User: The target is a bacterial protein, an adhesin from Oxalicibacterium: MFKYLMAIPASLALLATMPAQASDITVICNVQQTTDGKPQASFKRRYEIDLEPRYFKTSVDTGKGFLGEQEGFPQDINASRIVFVDDGEIMQYYDRSNGEYFYQDVSANIEATGTCTEKTAAPKPDAVKPLPARE

The starting minibinder is: QPKTLSEQLLERVIKKLRNEYGFDSLEIKEEEDKDYKYLDIYASAKGKPPTATMRLEDPKNGSPPRVNFGLQ

Here is the predicted structure of the unmutated complex.
């Protein structure tokens, strides 16, 4: 059952009025998924990724616009790949060297692959005050 | 003390719920199994039933936490 009930306090509201910073890179992938070896309808997946400190947001568009799906911290970032999950059952990554997306859920017998377009974000504004839009 | 990754993620989620969805109260339920600690987050706006559910998953194996959204 519920252990505690929390209202969003006024102090949190003051902090949350700051504008969100733009992500470092935005990736949009055209994804083809199979379940039990059978193709599913394709969809678009968007990632908004910060490299340092690392963070990601992912959204899915099945024809009605992007809807937020998940946020978190990438498990690993190396020279070619941003690995979101690798836990022995689920593998999910974006490969910056070739623009490929991969997802596998072994227990659900799901695989997805995609081709992606990457866009680097403009310089971020200050946390307190917006910076001029150009560099 | 530095905030844990789960605390940082929870703060981001609260900010998102207020700023993007306009919710002003939250109910948080803790769940746990062998592999994960969970925070189930139910958000409501003034006078409306909770409509957004999010689940923060904190793996016990050292992998970083993540939050899944209840899609509309």
């Amino acid at each position: 059952m519920f252990k505690y009930l929390m209202a969003i306090p006024a102090s949190l509201a003051l902090l949350a009025t700051m504008p969100a910073q733009a992500s470092d890179i935005t990736v949009i992938c055209n994804v083809q998924q199979t379940t039990d070896g059978k193709p599913q309808a394709s969809f678009k997946r968007r990632y908004e990724i910060d490299l340092e400190p690392r963070y990601f947001k992912t959204s899915v568009d099945t024809g009605k616009g992007f809807l937020g799906e998940q946020e978190g911290f990438p498990q690993d970032i190396n020279a070619s790949r941003i690995v979101f999950v690798d836990d022995g059952e689920i593998m999910q990554y974006y490969d910056r060297s070739n623009g490929e997306y991969f997802y596998q859920d072994v227990s659900a017998n799901i695989e997805a692959t995609g081709t992606c377009t990457e866009k680097t974000a403009a310089p971020k504004p200050d946390a307190v005050k917006p910076l001029p839009a150009r560099e | 003390q530095p905030k844990t990754l789960s605390e940082q993620l929870l703060e981001r989620v609260i900010k998102k719920l207020r700023n993007e969805y306009g919710f002003d109260s939250l109910e948080i339920k803790e769940e746990e199994d062998k592999d994960y600690k969970y925070l189930d987050i139910y958000a409501s706006a003034k006078g409306k039933p909770p409509t957004a559910t999010m689940r923060l998953e904190d793996p016990k194996n050292g992998s970083p936490p993540r939050v899944n959204f209840g899609l509309q």

Where do they meet?

Expert: The binder's fourth strand pairs with a target strand, V67 and F69 making backbone hydrogen bonds to target E71 and E69. On the binder's helix, L5, L9 and R12 cover target F73 and Y55, while K16 forms a salt bridge with target E71. Binder P64 and P65 also rest against F73. All structures and binding effects here come from computation, not experiment.

User: I'm thinking about I14V, I28T, V67K and L71R for the binder. Worth it?

Expert: Probably not; binding is predicted to fall sharply. No reliable complex emerges. Only binder V67 had a firm contact, pairing with target E71, though trimming the two isoleucines might also weaken the fold. The starting design remains the baseline.

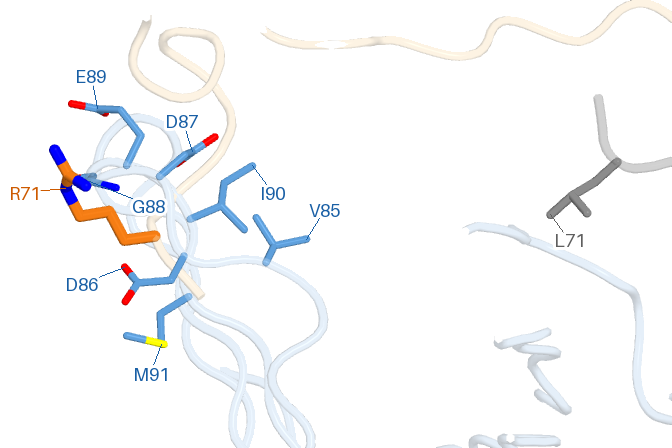
Binder L71R, overlaid on the baseline pose near target D87 and E89, with the old side chain gray, the new orange and target residues blue. Each close-up shows one of several predicted models, with close polar atoms joined by dashes; only those that persist from model to model count as bonds in the text.

User: Do K15F, R18M and K29T reduce the binder's affinity?

Expert: Yes, predicted affinity drops steeply. The binder's placement becomes uncertain, yet none of these residues held the target, so the contacts don't explain it.

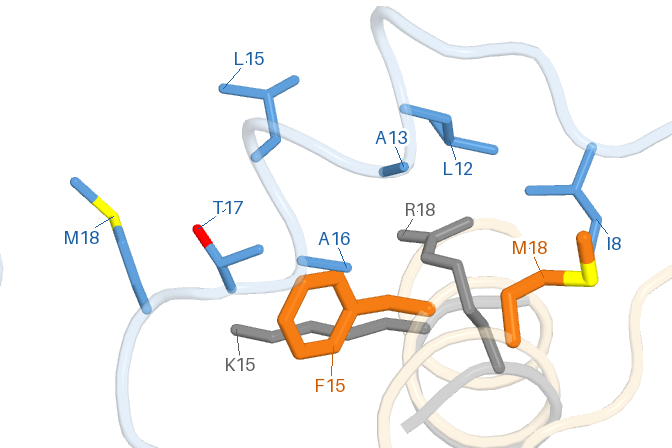
Binder R18M and K15F, overlaid on the baseline pose, with target L12, L15 and M18.

User: Will the target be bound less tightly after D35R, T53H and Q72N?

Expert: No, more tightly, by prediction, and this becomes the baseline. Binder D35 had no lasting contact, whereas R35 forms a salt bridge with target D87 and hydrogen bonds to its backbone. A positive charge plausibly suits this acidic loop, although H53 and N72, both without contacts, could contribute. As the pose shifts, binder Y36, S63 and R66 gain contacts with target D87, Q75 and V85, respectively.

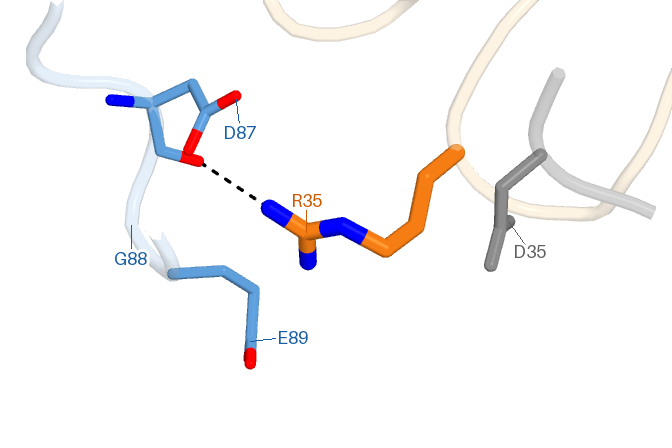
Binder D35R beside target D87, G88 and E89.

User: Quick sanity check on R35T, P64I and F69D: gain, loss, or wash?

Expert: A large predicted loss, with no dependable pose. Threonine cannot keep the salt bridge to target D87, and binder P64 had rested on target F73 and Q75. Binder F69 lay along target G68 to E71, where aspartate would likely be repelled by the glutamates.

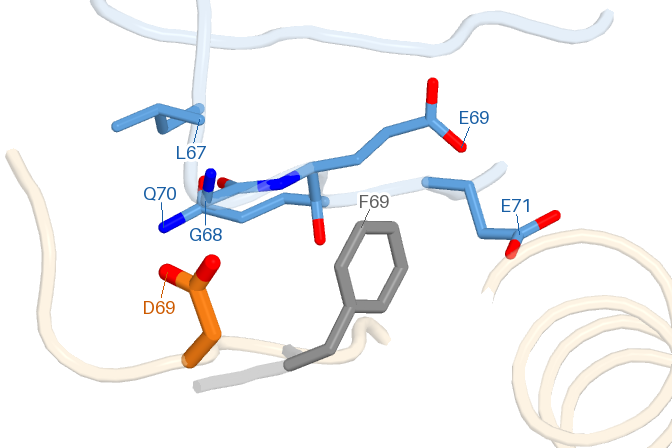
Binder F69D with target G68, E69, Q70 and E71.

User: Evaluate R12M, R35P and F69N against the baseline.

Expert: The variant probably underperforms by far, and its docking is unresolved. The mutations alter the binder's contact with target Y55, remove the charge facing target D87, and replace the ring lying on the target strand with a small amide. Any could be responsible.

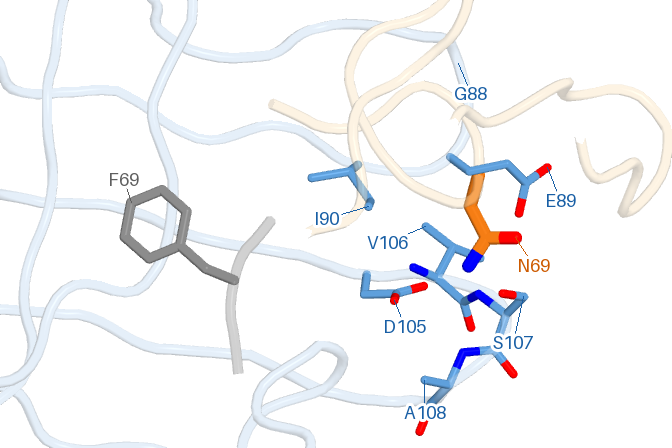
Binder F69N, overlaid on the baseline pose, with target E89, I90 and V106.

User: Are L5Y, Y36T, A52L and F69W worth making?

Expert: Probably not; a big drop in binding is expected. Binder Y5 still meets target F73, and W69 keeps the strand pairing while adding a hydrogen bond to target E71. L52 makes no contact. But T36 loses the bond to target D87, and in the shifted pose binder S63 lets go of target Q75, and R66 of V85 and D87. Those losses may outweigh the new bond.

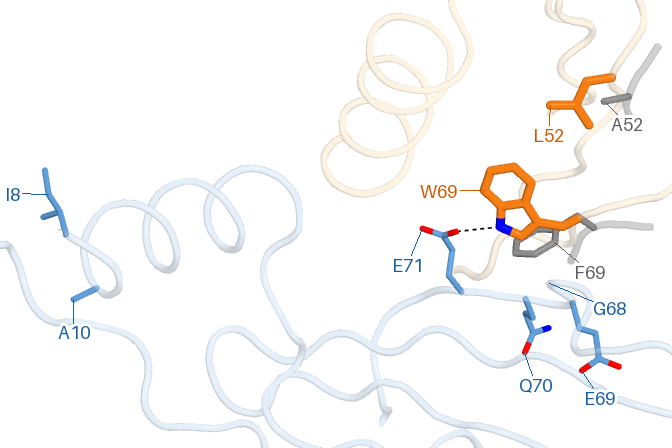
Binder F69W and A52L with target I8, A10 and G68 to E71.

User: Do L5I, Y21F, F23M and R66K reduce affinity?

Expert: Yes, computed affinity decreases greatly. No trustworthy pose remains. Binder L5 touched target F73, R66 touched target Q70, V85 and D87, and the other two were off the interface. Lysine keeps the charge but lacks arginine's flat, hydrogen-bonding tip, one possible cause among several.

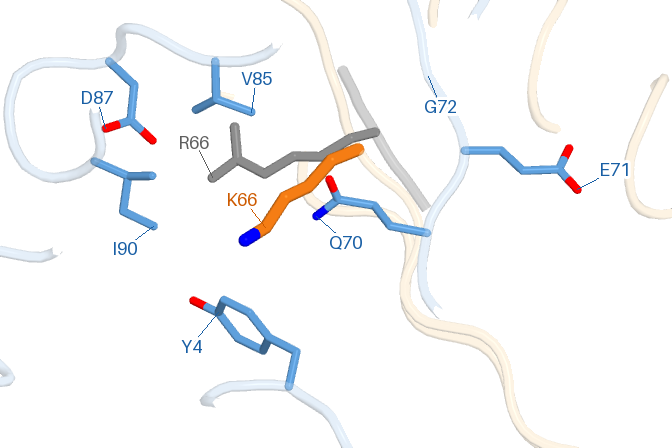
Binder R66K, overlaid on the baseline pose, with target Q70, V85 and D87.

User: Will binding be looser after K16H, S63E, F69L and L71F?

Expert: Yes, much looser in the prediction, which finds no settled arrangement. Histidine probably gives up binder K16's salt bridge to target E71. Glutamate replaces the serine bonded to target Q75, adding negative charge against an acidic surface, and leucine lacks F69's flat face. Binder L71 had no steady contact.

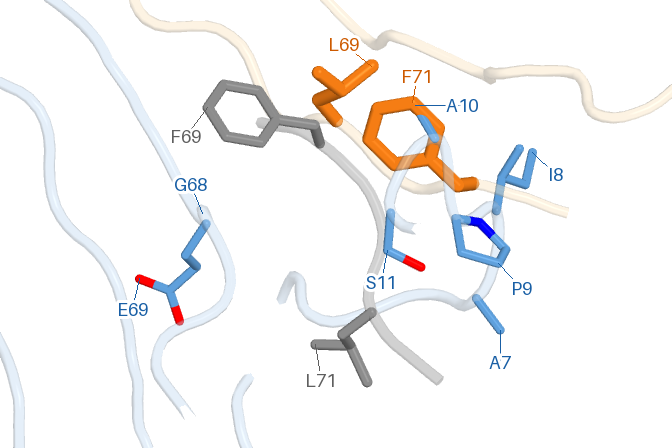
Binder F69L and L71F, overlaid on the baseline pose, with target I8, P9, G68 and E69.

User: Q8F, R66I and L71K: gain, loss, or wash?

Expert: A heavy loss is predicted, with no credible docking. Binder Q8 only grazed target F73, and L71 was not engaged. Isoleucine at 66 can neither pair with target D87's charge nor hydrogen bond to it, which may matter.

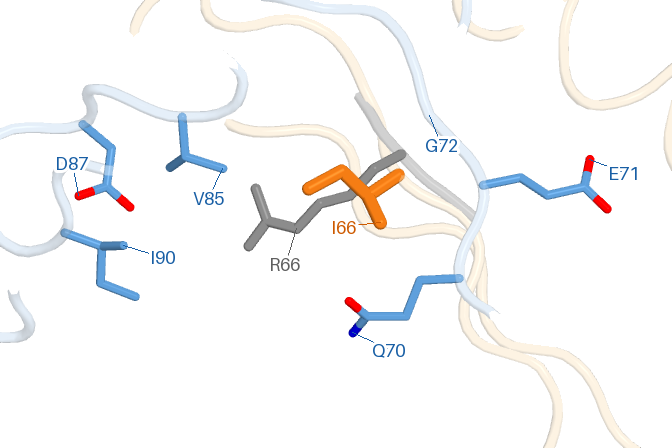
Binder R66I with target Q70, V85 and D87.

User: How do R35T, Y36K, R66M and L71N compare with the baseline?

Expert: They probably fall far short, and the pose is uncertain. Apart from L71N, each mutation replaces a binder side chain bonded to target D87, so that anchor is plausibly lost.

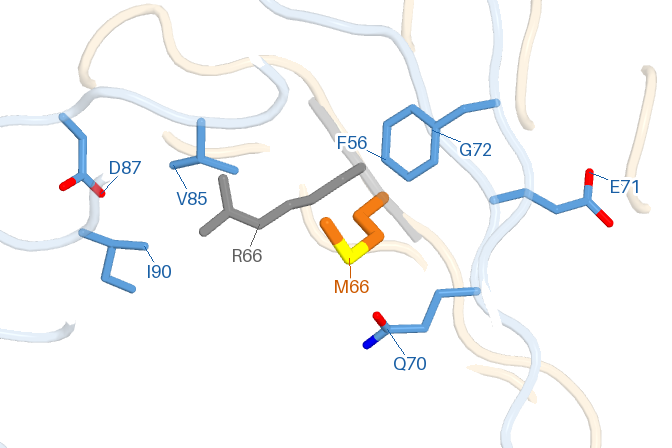
Binder R66M with target F56, Q70, V85 and D87.

User: I'm considering L5I, R35N and G70K. Worth it?

Expert: Probably not; predicted binding is far weaker. Binder I5 keeps its contact with target F73, but N35 abandons target D87 and only brushes E89, perhaps being too short to grip the loop. Binder G70 skimmed target G68, while K70 holds nothing. The pose moves, and binder V67 stops nestling against target E71.

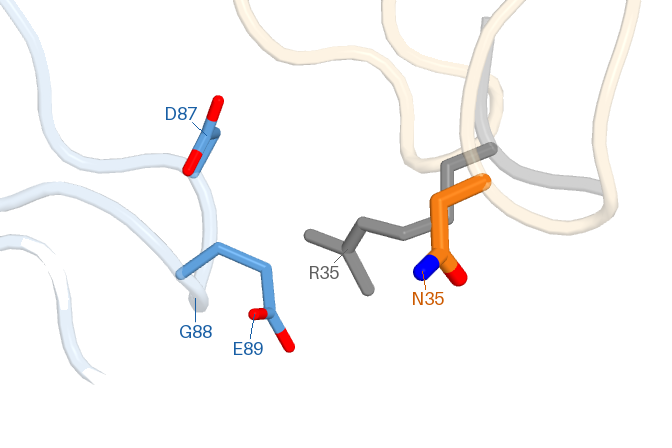
Binder R35N near target D87, G88 and E89.

User: Do L9M, Y36K and E57D lower affinity?

Expert: Yes, modelled affinity falls a long way. Binder M9 keeps target Y55 and F73 and adds G72, and D57 stays clear. K36, despite its charge, does not take over tyrosine's bond to target D87. The binder shifts: K16 gains target E69 and R66 turns toward target F56 and Q70, but the hold on target Q75, V85 and D87 loosens. That looks like a poor trade.

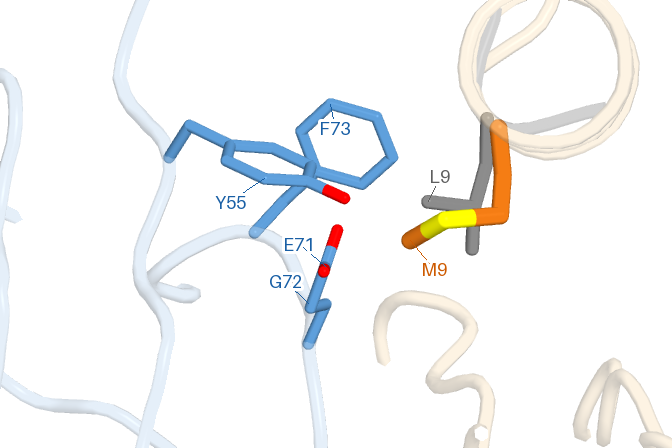
Binder L9M, with the baseline overlaid on the new pose, beside target Y55, G72 and F73.

User: Will the target be held less tightly after H53I, N68P and L71G?

Expert: Yes, far less tightly, as computed, with no clear binding mode. Of these binder residues only N68 had a contact, a hydrogen bond to target Q70. Proline lacks a backbone NH and glycine is flexible, so the pairing strand may be destabilized.

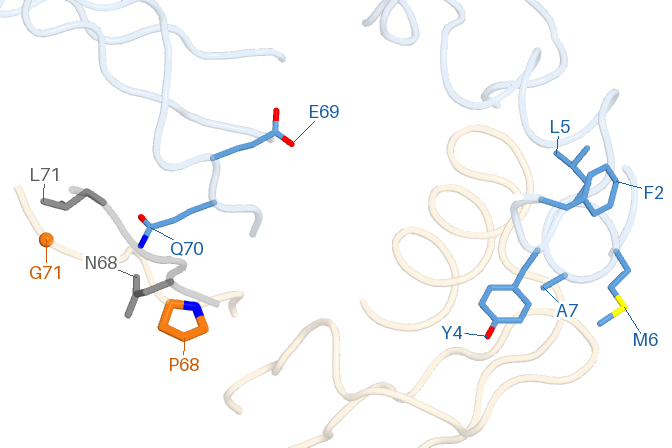
Binder N68P and L71G with target Y4, E69 and Q70.

User: Quick check on L5W, E57V, P64F and V67H: gain, loss, or wash?

Expert: A major predicted loss. The complex is poorly defined. Binder E57 had no contact, but L5 and P64 sat against target F73, and V67 against target E71. Bulky rings may crowd that patch.

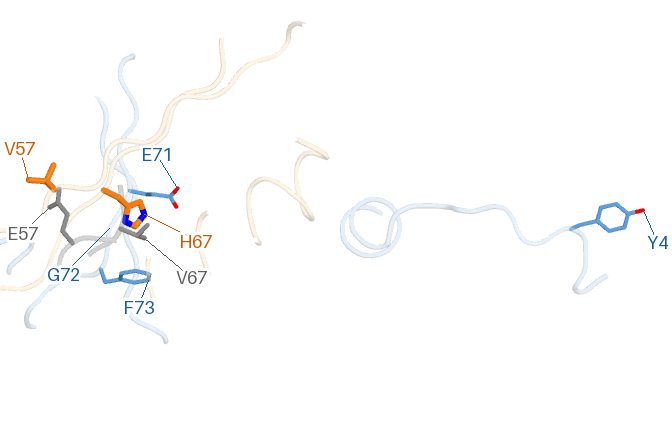
Binder V67H and E57V with target Y4, E71 and F73.

User: Evaluate E30P, E57R, R66Y and G70H against the baseline.

Expert: This variant probably outperforms it, and becomes the new baseline. Binder Y66 keeps arginine's packing on target Q70 and V85, and exchanges the D87 salt bridge for a hydrogen bond. A flat group with a polar tip may suit this spot better than lysine, isoleucine or methionine. P30, R57 and H70 make no steady contact, though removing two glutamates could ease repulsion, so the credit can't be assigned. The pose shifts, and binder N68 loses its bond to target Q70.

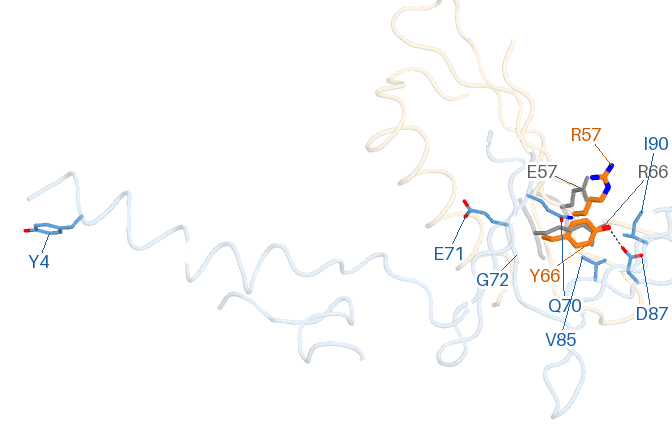
Binder R66Y and E57R with target Y4, Q70, V85 and D87.

User: What about L5K, R12Y, K16M and V67Y? Worth it?

Expert: Probably not; binding is predicted to drop severely. The binder docks differently. K5 leaves target F73, and M16 loses the salt bridge to target E71. Y12 moves from target Y55 to the backbone of P132, while Y67 gives up strand pairing to touch target F73 and A133. These seem weak substitutes for the original anchors.

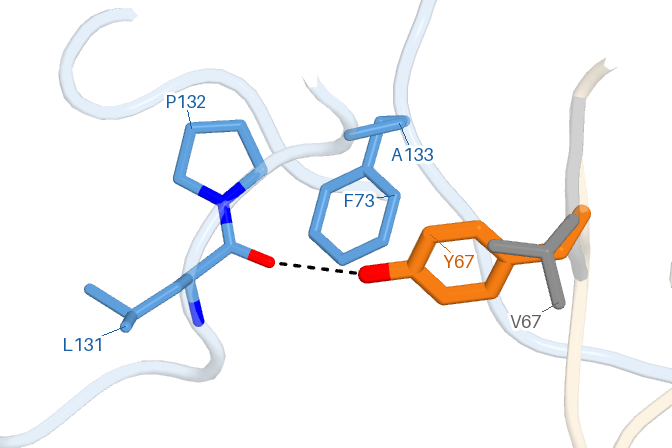
Binder V67Y, with the baseline overlaid on the new pose, beside target F73, P132 and A133.

User: Do S6M, R35H and L71I reduce affinity?

Expert: No, predicted affinity increases, and the baseline takes on all three. Binder R35 had by now moved to a salt bridge with target E89. H35 lies against that residue and hydrogen bonds to it, and binder Y36 now touches it too. A full positive charge therefore seems unnecessary. M6 and I71 have no stable contacts, but indirect contributions remain possible.

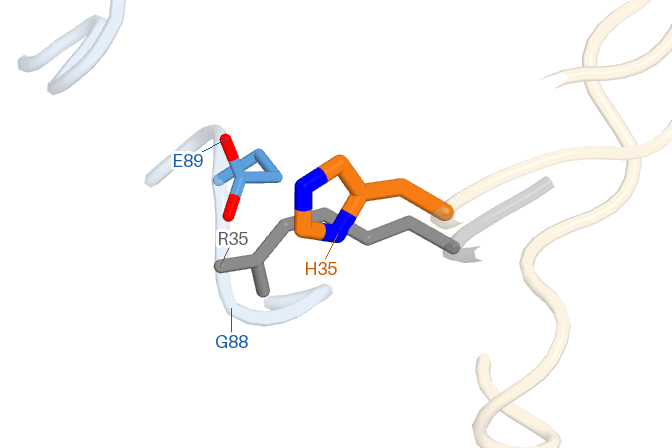
Binder R35H beside target G88 and E89.

User: Will binding be less tight after L5Y, P65K and F69L?

Expert: Yes, much less tight by prediction, and no convincing pose appears. Binder L5 and P65 both lay against target F73, with P65 also bonded to its backbone. Losing proline's rigidity or F69's ring on the target strand could each be costly.

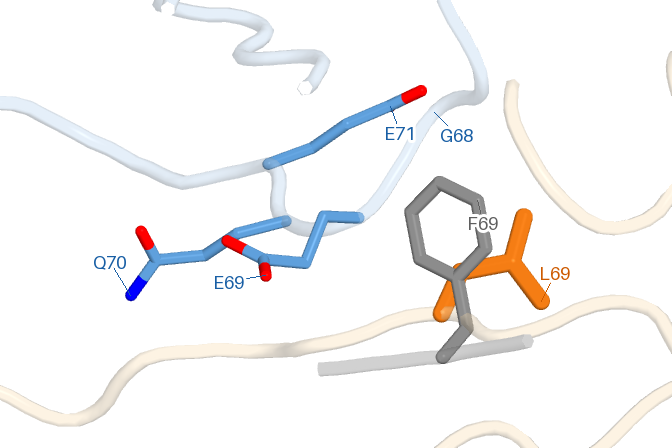
Binder F69L, overlaid on the baseline pose, with target G68 to E71.

User: Which design is best overall, and what does this target want?

Expert: The best carries S6M, E30P, D35H, T53H, E57R, R66Y, G70H, L71I and Q72N. It is predicted to bind far better than the start, with a confidently modelled interface: QPKTLMEQLLERVIKKLRNEYGFDSLEIKPEEDKHYKYLDIYASAKGKPPTAHMRLRDPKNGSPPYVNFHIN

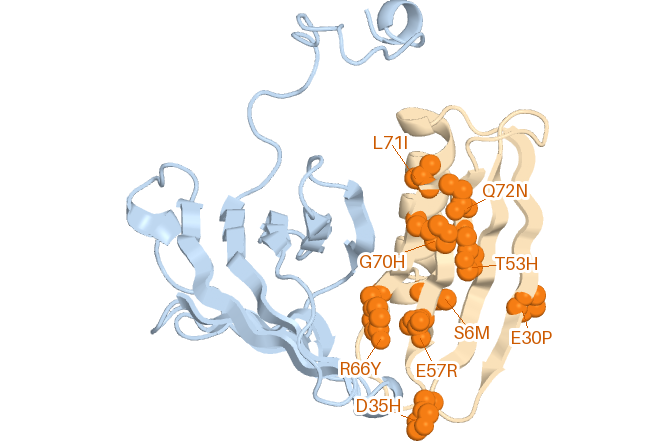
The final complex, target pale blue and binder pale orange, with side chains that differ from the start as orange spheres.

The predictions favor an intact binder strand, with V67 and F69 paired to target E71 and E69. They favor nonpolar L5, L9, P64 and P65 around target F73, with R12 on target Y55 and a positive K16 facing target E71.

At the target's acidic D86 to E89 stretch, they favor hydrogen-bond donors: histidine or arginine at binder position 35, tyrosine at 36, and tyrosine or arginine at 66. Binder P59, N61 and S63 also meet target D87 in the final design, and S63 bonds to target Q75.

They disfavor acidic side chains facing this site, proline or glycine introduced into the pairing strand, and crowding around target F73. Every variant replacing binder L5, Y36, P64, V67 or F69 fares much worse in the predictions, but mutations always come in groups, so each preference remains an inference.